# Side-chain swaps in a nanobody against Chlamydiales HPr

The target was the phosphocarrier protein HPr from Chlamydiales, a member of a family of small bacterial proteins that relay phosphoryl groups.

Target sequence: MKKFSFAVTVTSPQGLHTRPATFIVKLLKGFSSTVTFTFNGETVNAKSVMNILLLAADQNSKIEVTVEGSDADLLKESLIKVFEQGFMERCNGG

Starting nanobody (113 residues, numbered sequentially): QVQLQESGGGLVQAGGSLRLSCAASGNTFSGDSMGWYRQAPGKEREFVAAIDFFGVTLYADSVKGRFTISRDNAKNTVYLQMNSLKPEDTAVYYCASYGKDYWGQGTQVTVSS

This is the structural model for those sequences.
Amino acid sequence: MKKFSFAVTVTSPQGLHTRPATFIVKLLKGFSSTVTFTFNGETVNAKSVMNILLLAADQNSKIEVTVEGSDADLLKESLIKVFEQGFMERCNGG
Amino acid sequence: QVQLQESGGGLVQAGGSLRLSCAASGNTFSGDSMGWYRQAPGKEREFVAAIDFFGVTLYADSVKGRFTISRDNAKNTVYLQMNSLKPEDTAVYYCASYGKDYWGQGTQVTVSS
């Protein structure tokens, strides 16, 4: 059972609002690992949209992610990609 | 209940190729991250490859460049394309659903020298 932490940065101009929060939860529910986000001293279970919204993380916020489970390595790679890609909020083009 | 059914295993000569399939029954496959593991006789089960819902992949170093994991979400199926097979790849290969924490029964792959 692996447990570790890493950081992600909110790139969405509007922060972690309802759309990115919903996207993150959909992604994370595909994994068996436990996942928490920590921001400004608050730690929440990241598999809940309401919990992510409660962080009130704006653009450029640095969130510490703690994962524990057998699929933690894949979860890390997946989550980093989502944060780098701006939660799939792209316009046309591709 | 979700069931995972692996197929495509068999006997192949070294340097050959096989394509494993893992099909999920029911409607619980969508959204899950999926993985392949293998276990040779007398050894611990080891990670081979994994893929998330959006297509992000992770591979064990021993199979990078030779194996490719892919998924077809419309068919609820995950694939493992195994090229340049070596005798060391001989094992029972298991498909796993991470979101459901569920495992298939396994399919035997035997690579003869």

The target site comprised two helical stretches, Phe23 to Gly30 and Leu74 to Val82, together with the loop residues Phe31, Ser32 and Asp71. All structures and changes in binding were computed, not measured. Each trial modified the working design, the best sequence found up to that point. Swaps always refer to the nanobody.

## Asp32Asn, Asp52Trp, Phe53Trp and Thr57Asn

The first trial changed one residue in CDR1 and three in CDR2. Their original contacts were unknown, since the starting nanobody could not be placed reliably on HPr. The variant's affinity was estimated to be lower than that of the starting design, which was retained. Its placement was also uncertain, leaving no structural explanation.

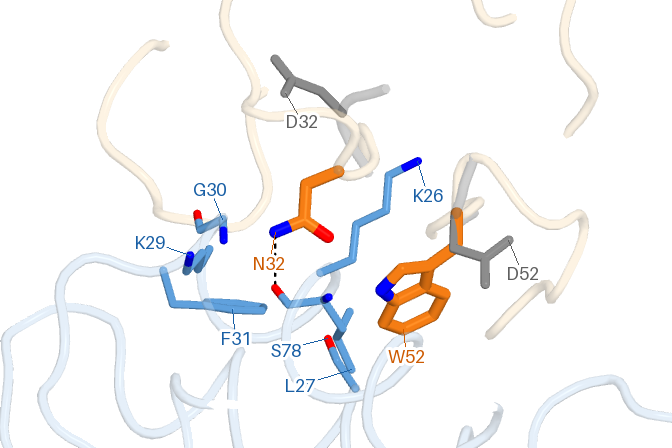
Asp52Trp and Asp32Asn near target Lys26, Phe31 and Ser78, with the old binder laid onto the new pose (old side chains gray, new ones orange, target residues blue). Only one of the repeated predictions is pictured each time, with dashes for its possible hydrogen bonds; the text goes by what most predictions agree on, which may be fewer bonds.

## Gly31Thr, Asp32Glu, Phe54Ile and Asp101Asn

These swaps spanned all three CDRs, again with no known contacts to begin from. The variant behaved in the model as a greatly improved binder and became the working design. A credible complex emerged, in which Thr31 lay against target Lys26, Glu32 grazed Lys29 and Gly30, and Ile54 met Phe23. Asn101 made no lasting contact. Branched, nonpolar isoleucine plausibly suited the aromatic ring of Phe23, but no swap could be credited individually.

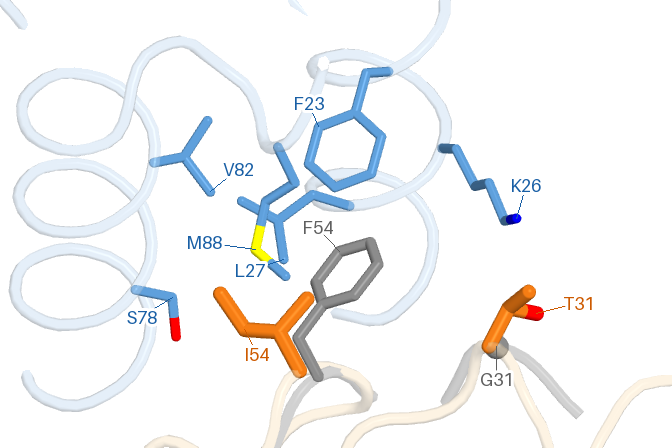
Phe54Ile and Gly31Thr beside target Phe23, Lys26 and Leu27.

## Thr31Asn, Asp52Glu, Tyr98Asp and Gly99Leu

Thr31 had rested on target Lys26, Asp52 had hydrogen-bonded to Ser78, Tyr98 had packed against Asp71, and Gly99 had shared a backbone hydrogen bond with Gly30. Predicted affinity declined sharply, and the swaps were discarded. No reliable pose remained. Aspartate at 98 may have repelled target Asp71, and leucine at 99 may have crowded the meeting of the backbones.

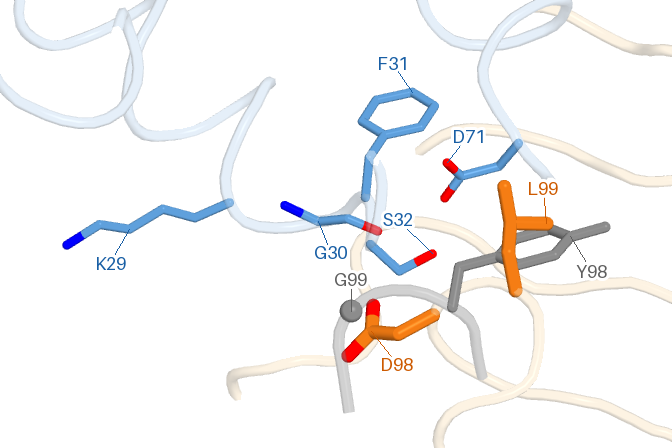
Gly99Leu and Tyr98Asp near target Gly30, Phe31 and Asp71, with the variant laid onto the earlier pose.

## Phe53Tyr, Ile54Val and Tyr98Lys

Phe53 had contacted target Phe23, Lys26 and Leu27, Ile54 had adjoined Phe23, and Tyr98 had lain against Asp71. The prediction was that this variant might well bind far less tightly than the working design, which stood. The model could not place it with confidence. Adding a hydroxyl at 53 and trimming 54 may have weakened nonpolar packing, and any attraction between Lys98 and target Asp71 evidently did not rescue the combination.

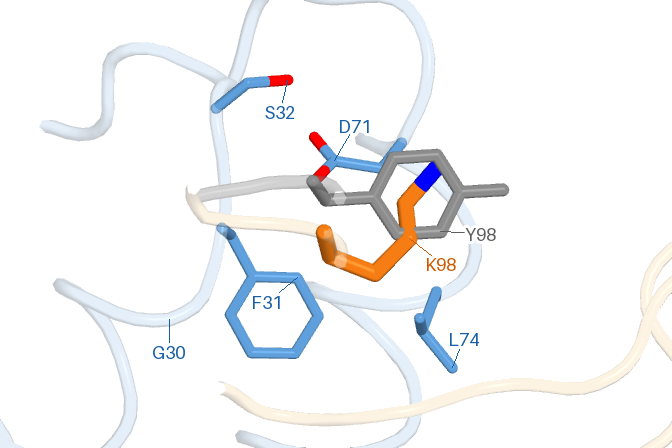
Tyr98Lys near target Phe31, Asp71 and Leu74.

## Asp52Gln

Asp52, in CDR2, had formed a hydrogen bond with target Ser78. The variant's affinity was estimated to be far below that of the working design, and it was dropped. The complex was no longer well defined. Glutamine can also form hydrogen bonds, so its extra length was a likely difficulty.

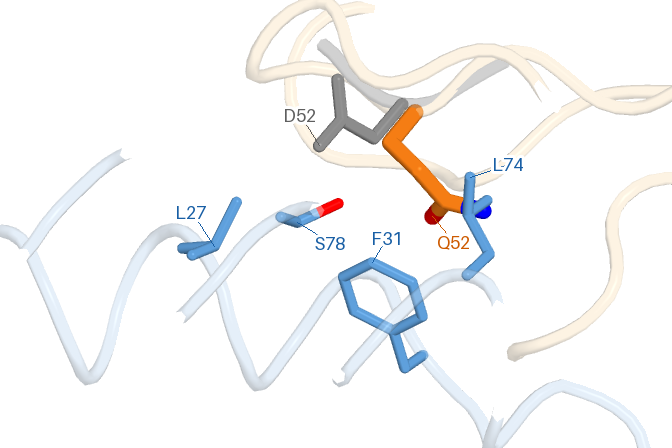
Asp52Gln near target Leu74 and Ser78, with the variant superposed on the earlier pose.

## Ala50Ile, Val56Trp and Thr57Val

Ala50 had sat against target Leu74, which Thr57 only brushed, while Val56 had lain across Glu77, Ser78 and Lys81. The variant was modelled as a severely compromised binder and was set aside. It had no dependable pose. The larger side chains at 50 and 56 may have held the nanobody away from this helix.

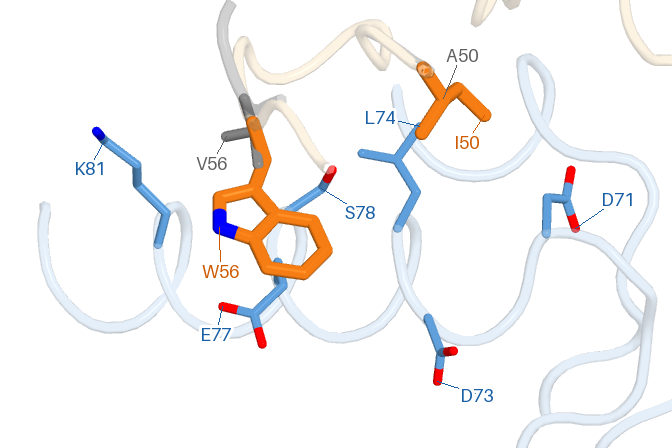
Val56Trp and Ala50Ile facing target Leu74, Glu77, Ser78 and Lys81, with the variant laid onto the earlier pose.

## Thr31Ile, Val56Pro and Leu58Ala

Thr31 had touched target Lys26, Val56 had covered Glu77, Ser78 and Lys81, and Leu58 had reached Asp73 and Leu74. Computed affinity fell steeply, leaving the working design unchanged. No trustworthy contacts could be read. Proline may have distorted CDR2, although the three effects could not be separated here.

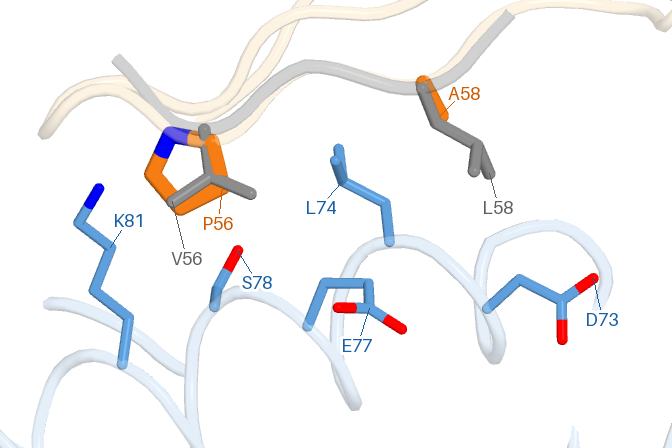
Val56Pro and Leu58Ala near target Asp73, Leu74, Glu77 and Lys81, with the variant placed in the earlier pose.

## Asp52Ser

This trial returned to Asp52, the hydrogen-bonding partner of target Ser78. Taken alone, the swap was predicted to tighten binding, and it entered the working design. Ser52 preserved the bond and also packed against target Leu74, while Ile54 gained contacts with Leu27 and Ser78. A small, uncharged hydroxyl group probably let the loop settle closer without burying a charge beside leucine, a reading consistent with the result for the longer glutamine.

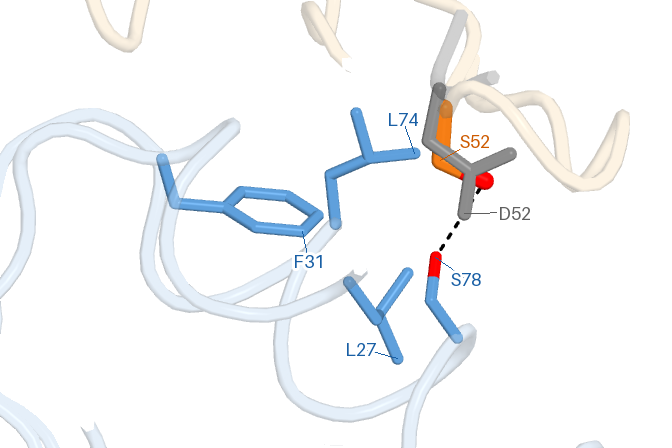
Asp52Ser beside target Leu27, Phe31, Leu74 and Ser78.

## Phe29Leu, Glu32Asp, Ser52Asp and Ile54Leu

Nanobody Phe29 had made no stable contact, and Glu32 had skimmed target Lys29 and Gly30. Ser52 had engaged Leu74 and Ser78, and Ile54 had met Phe23, Leu27 and Ser78. Affinity was estimated to be much lower, so none of the swaps was kept. Leu29 remained out of contact, Asp32 grazed only target Gly30, Asp52 lost Leu74, and Leu54 lost Ser78. Undoing the serine swap probably contributed, though the other changes may have added to the cost.

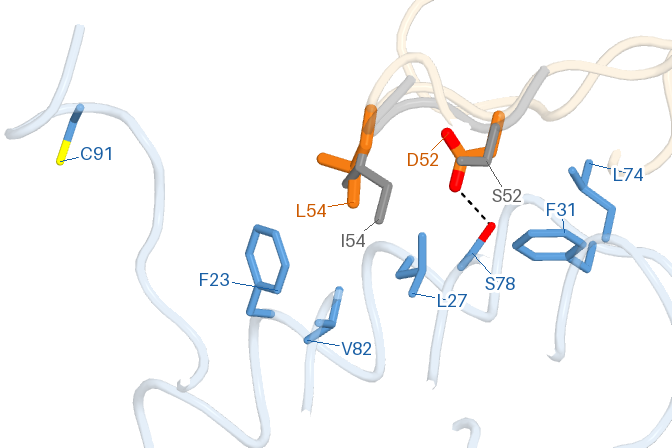
Ile54Leu and Ser52Asp near target Phe23, Leu27, Leu74 and Ser78.

## Ser33Pro, Ile54Thr and Gly55Ser

Ser33 had hydrogen-bonded to the backbone of target Gly30 through both main chain and side chain, and had packed on Phe31. Ile54 had contacted Phe23, Leu27 and Ser78, whereas Gly55 had no steady partner. The variant behaved computationally as a much poorer binder and was rejected. Its position on HPr was unresolved. Proline lacks both the amide hydrogen and the hydroxyl of serine, and threonine brings polarity to a largely nonpolar patch, so either may have contributed.

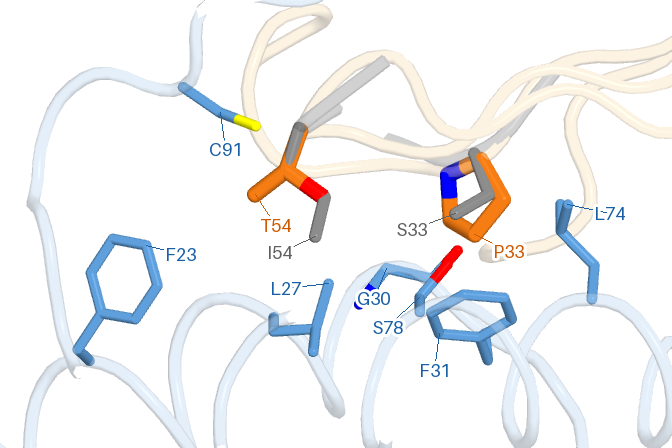
Ile54Thr and Ser33Pro near target Phe23, Leu27, Gly30 and Phe31, with the variant laid onto the earlier pose.

## Val56Pro

Here proline alone replaced Val56, which had lain along target Glu77, Ser78 and Lys81. Predicted affinity dropped markedly, and valine was retained. Pro56 touched the same three residues and the Ile54 backbone gained a hydrogen bond to target Lys81, but Phe53 lost Lys26. The rigid ring probably shifted or strained CDR2, at a cost that the new bond did not repay.

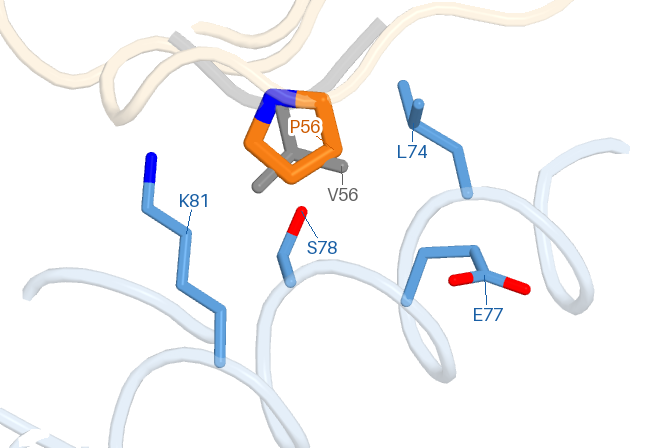
Val56Pro against target Glu77, Ser78 and Lys81.

## Ser52Arg, Gly55Lys, Leu58His and Tyr98Phe

Ser52 had engaged target Leu74 and Ser78, Leu58 had touched Asp73 and Leu74, and Tyr98 had adjoined Asp71. Gly55 had made no regular contact. Together, the swaps were expected to weaken binding greatly and were not adopted. No convincing pose was found. Arginine was a plausible cause, since every variant with a long or bulky residue at 52 had fared poorly.

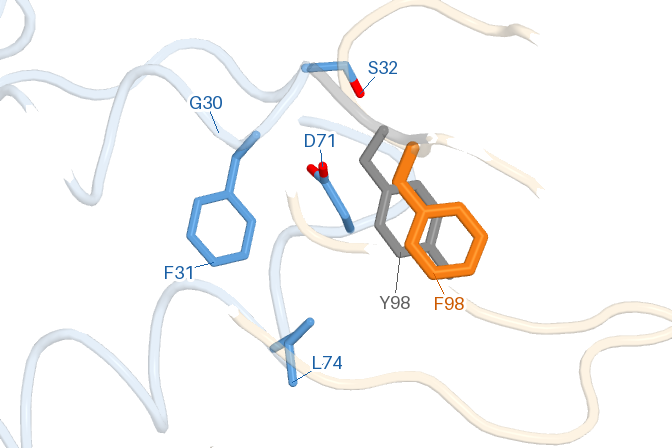
Tyr98Phe near target Phe31, Asp71 and Leu74, with the variant superposed on the earlier pose.

## Tyr98Phe

This swap removed only the hydroxyl of Tyr98, the CDR3 residue lying against target Asp71. The variant's affinity was estimated to be close to that of the working design, which kept its tyrosine. Phe98 maintained the contact and added one with target Leu74. The ring thus appeared sufficient, and this swap alone was unlikely to explain the preceding result.

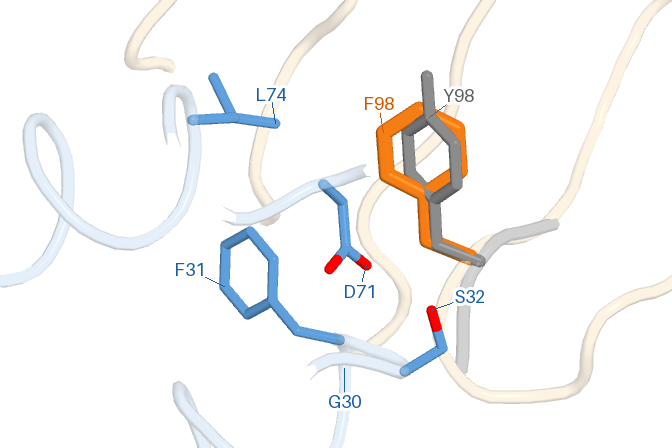
Tyr98Phe beside target Asp71 and Leu74.

## Ile51Ala

Ile51, in CDR2, had made only glancing contact with target Leu74. The variant was modelled as a weaker binder and was not carried forward. Ala51 grazed the same residue, so the contacts did not explain the loss. Isoleucine here usually packs into the nanobody's own core and may have supported the loop.

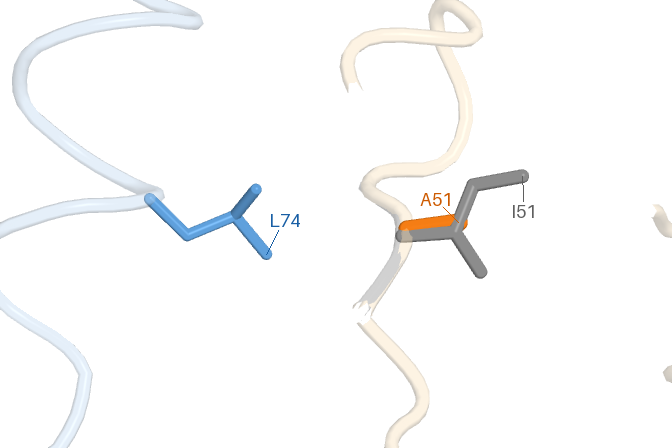
Ile51Ala near target Leu74.

## Thr31Gly, Leu58Ser and Tyr98Phe

Thr31 had rested on target Lys26, Leu58 on Asp73 and Leu74, and Tyr98 on Asp71. Computed affinity improved, and all three swaps joined the working design. Gly31 lightly touched target Lys26, Leu27 and Gly30, Ser58 only brushed Leu74, and Phe98 stayed on Asp71. Ile54 gained target Val82, while Val56 lost Lys81. Since Tyr98Phe alone had been about neutral, the smaller residues at 31 and 58 may have allowed a better seating, though neither was tested singly.

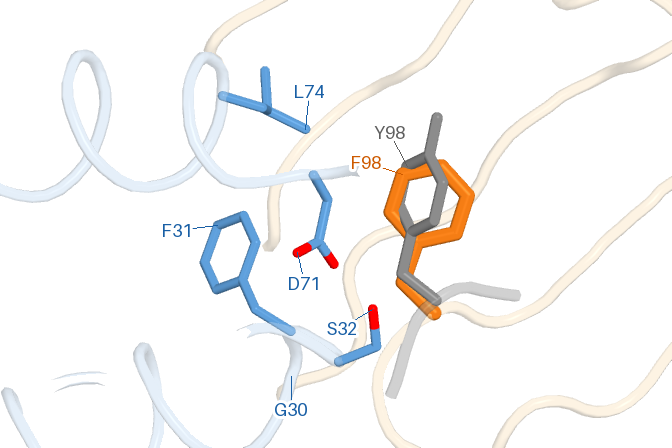
Tyr98Phe near target Gly30, Phe31, Asp71 and Leu74.

## Glu32Asn

Glu32, in CDR1, had only skimmed target Lys29 and Gly30. On its own, the swap was predicted to loosen binding considerably, and glutamate was kept. Asn32 made the same light contacts, but Phe53 lost target Phe23, Ile54 lost Val82, and Val56 lost Ser78. Glutamate's reach and charge near target Lys29 may have helped orient the nanobody, although no salt bridge was seen.

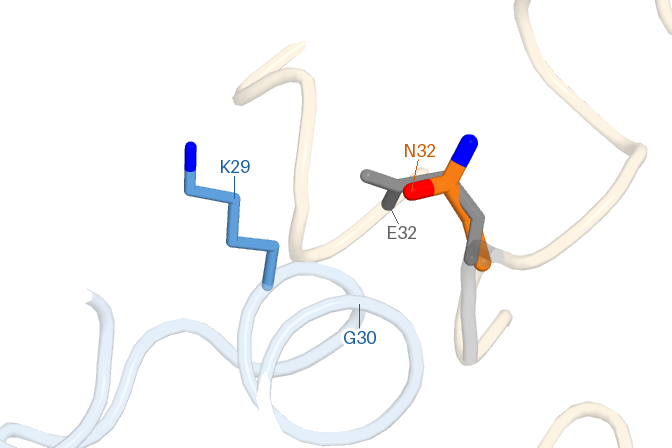
Glu32Asn beside target Lys29 and Gly30.

## Gly99Ser

Gly99, in CDR3, had formed a main-chain hydrogen bond with target Gly30. The variant's affinity was estimated to be far lower than that of the working design, so glycine remained. Ser99 bonded instead to the backbone of target Lys29 and packed against Gly30 and Phe31, while Val56 regained Lys81 and Ile54 lost Val82. Even a small side chain apparently displaced the backbone pairing, in keeping with the earlier variant containing leucine.

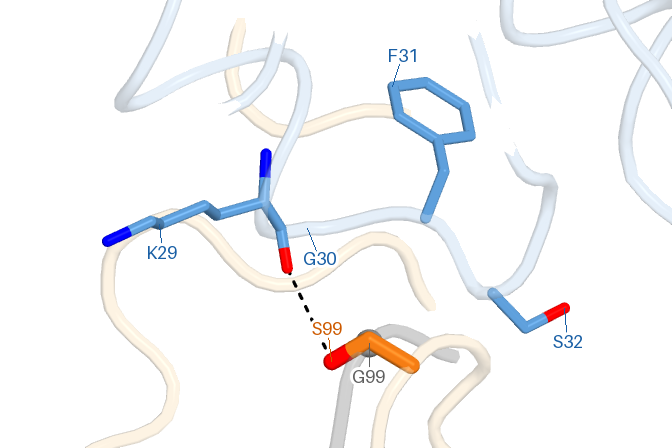
Gly99Ser near target Lys29, Gly30 and Phe31.

## What the target wants from a binder

The best design carried Asp32Glu, Asp52Ser, Phe54Ile, Leu58Ser, Tyr98Phe and Asp101Asn, with position 31 restored to glycine. It had a confidently modelled interface and was predicted to bind far better than the starting nanobody.

Final sequence: QVQLQESGGGLVQAGGSLRLSCAASGNTFSGESMGWYRQAPGKEREFVAAISFIGVTSYADSVKGRFTISRDNAKNTVYLQMNSLKPEDTAVYYCASFGKNYWGQGTQVTVSS

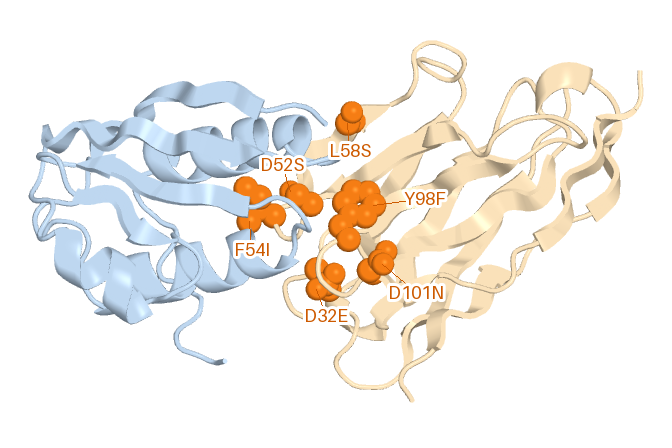
The final complex, with HPr in pale blue, the nanobody in pale orange and side chains that differ from the start as orange spheres.

The predictions favored a close fit led by CDR2. Nonpolar Phe53 covered target Phe23 and Lys26, and Ile54 spanned Phe23, Leu27, Ser78, Lys81 and Val82. Position 52 was best served by a small, neutral serine that bonded to target Ser78 beside Leu74, and position 56 by a compact valine along Leu74, Glu77 and Ser78. Nearby, Ser33 and Gly99 both paired with the backbone of target Gly30, and either phenylalanine or tyrosine at 98 packed against Asp71. Glu32 and Ile51 were preferred despite touching the target only lightly, and small residues at 31 and 58 were well accommodated.

The predictions argued against long or charged side chains at 52, proline at 56, a side chain at 99, asparagine at 32 and alanine at 51. Evidence against bulk at 50 and 56, proline at 33, substitutes for Ile54 and charge at 98 was weaker, because those swaps were tried only in combination.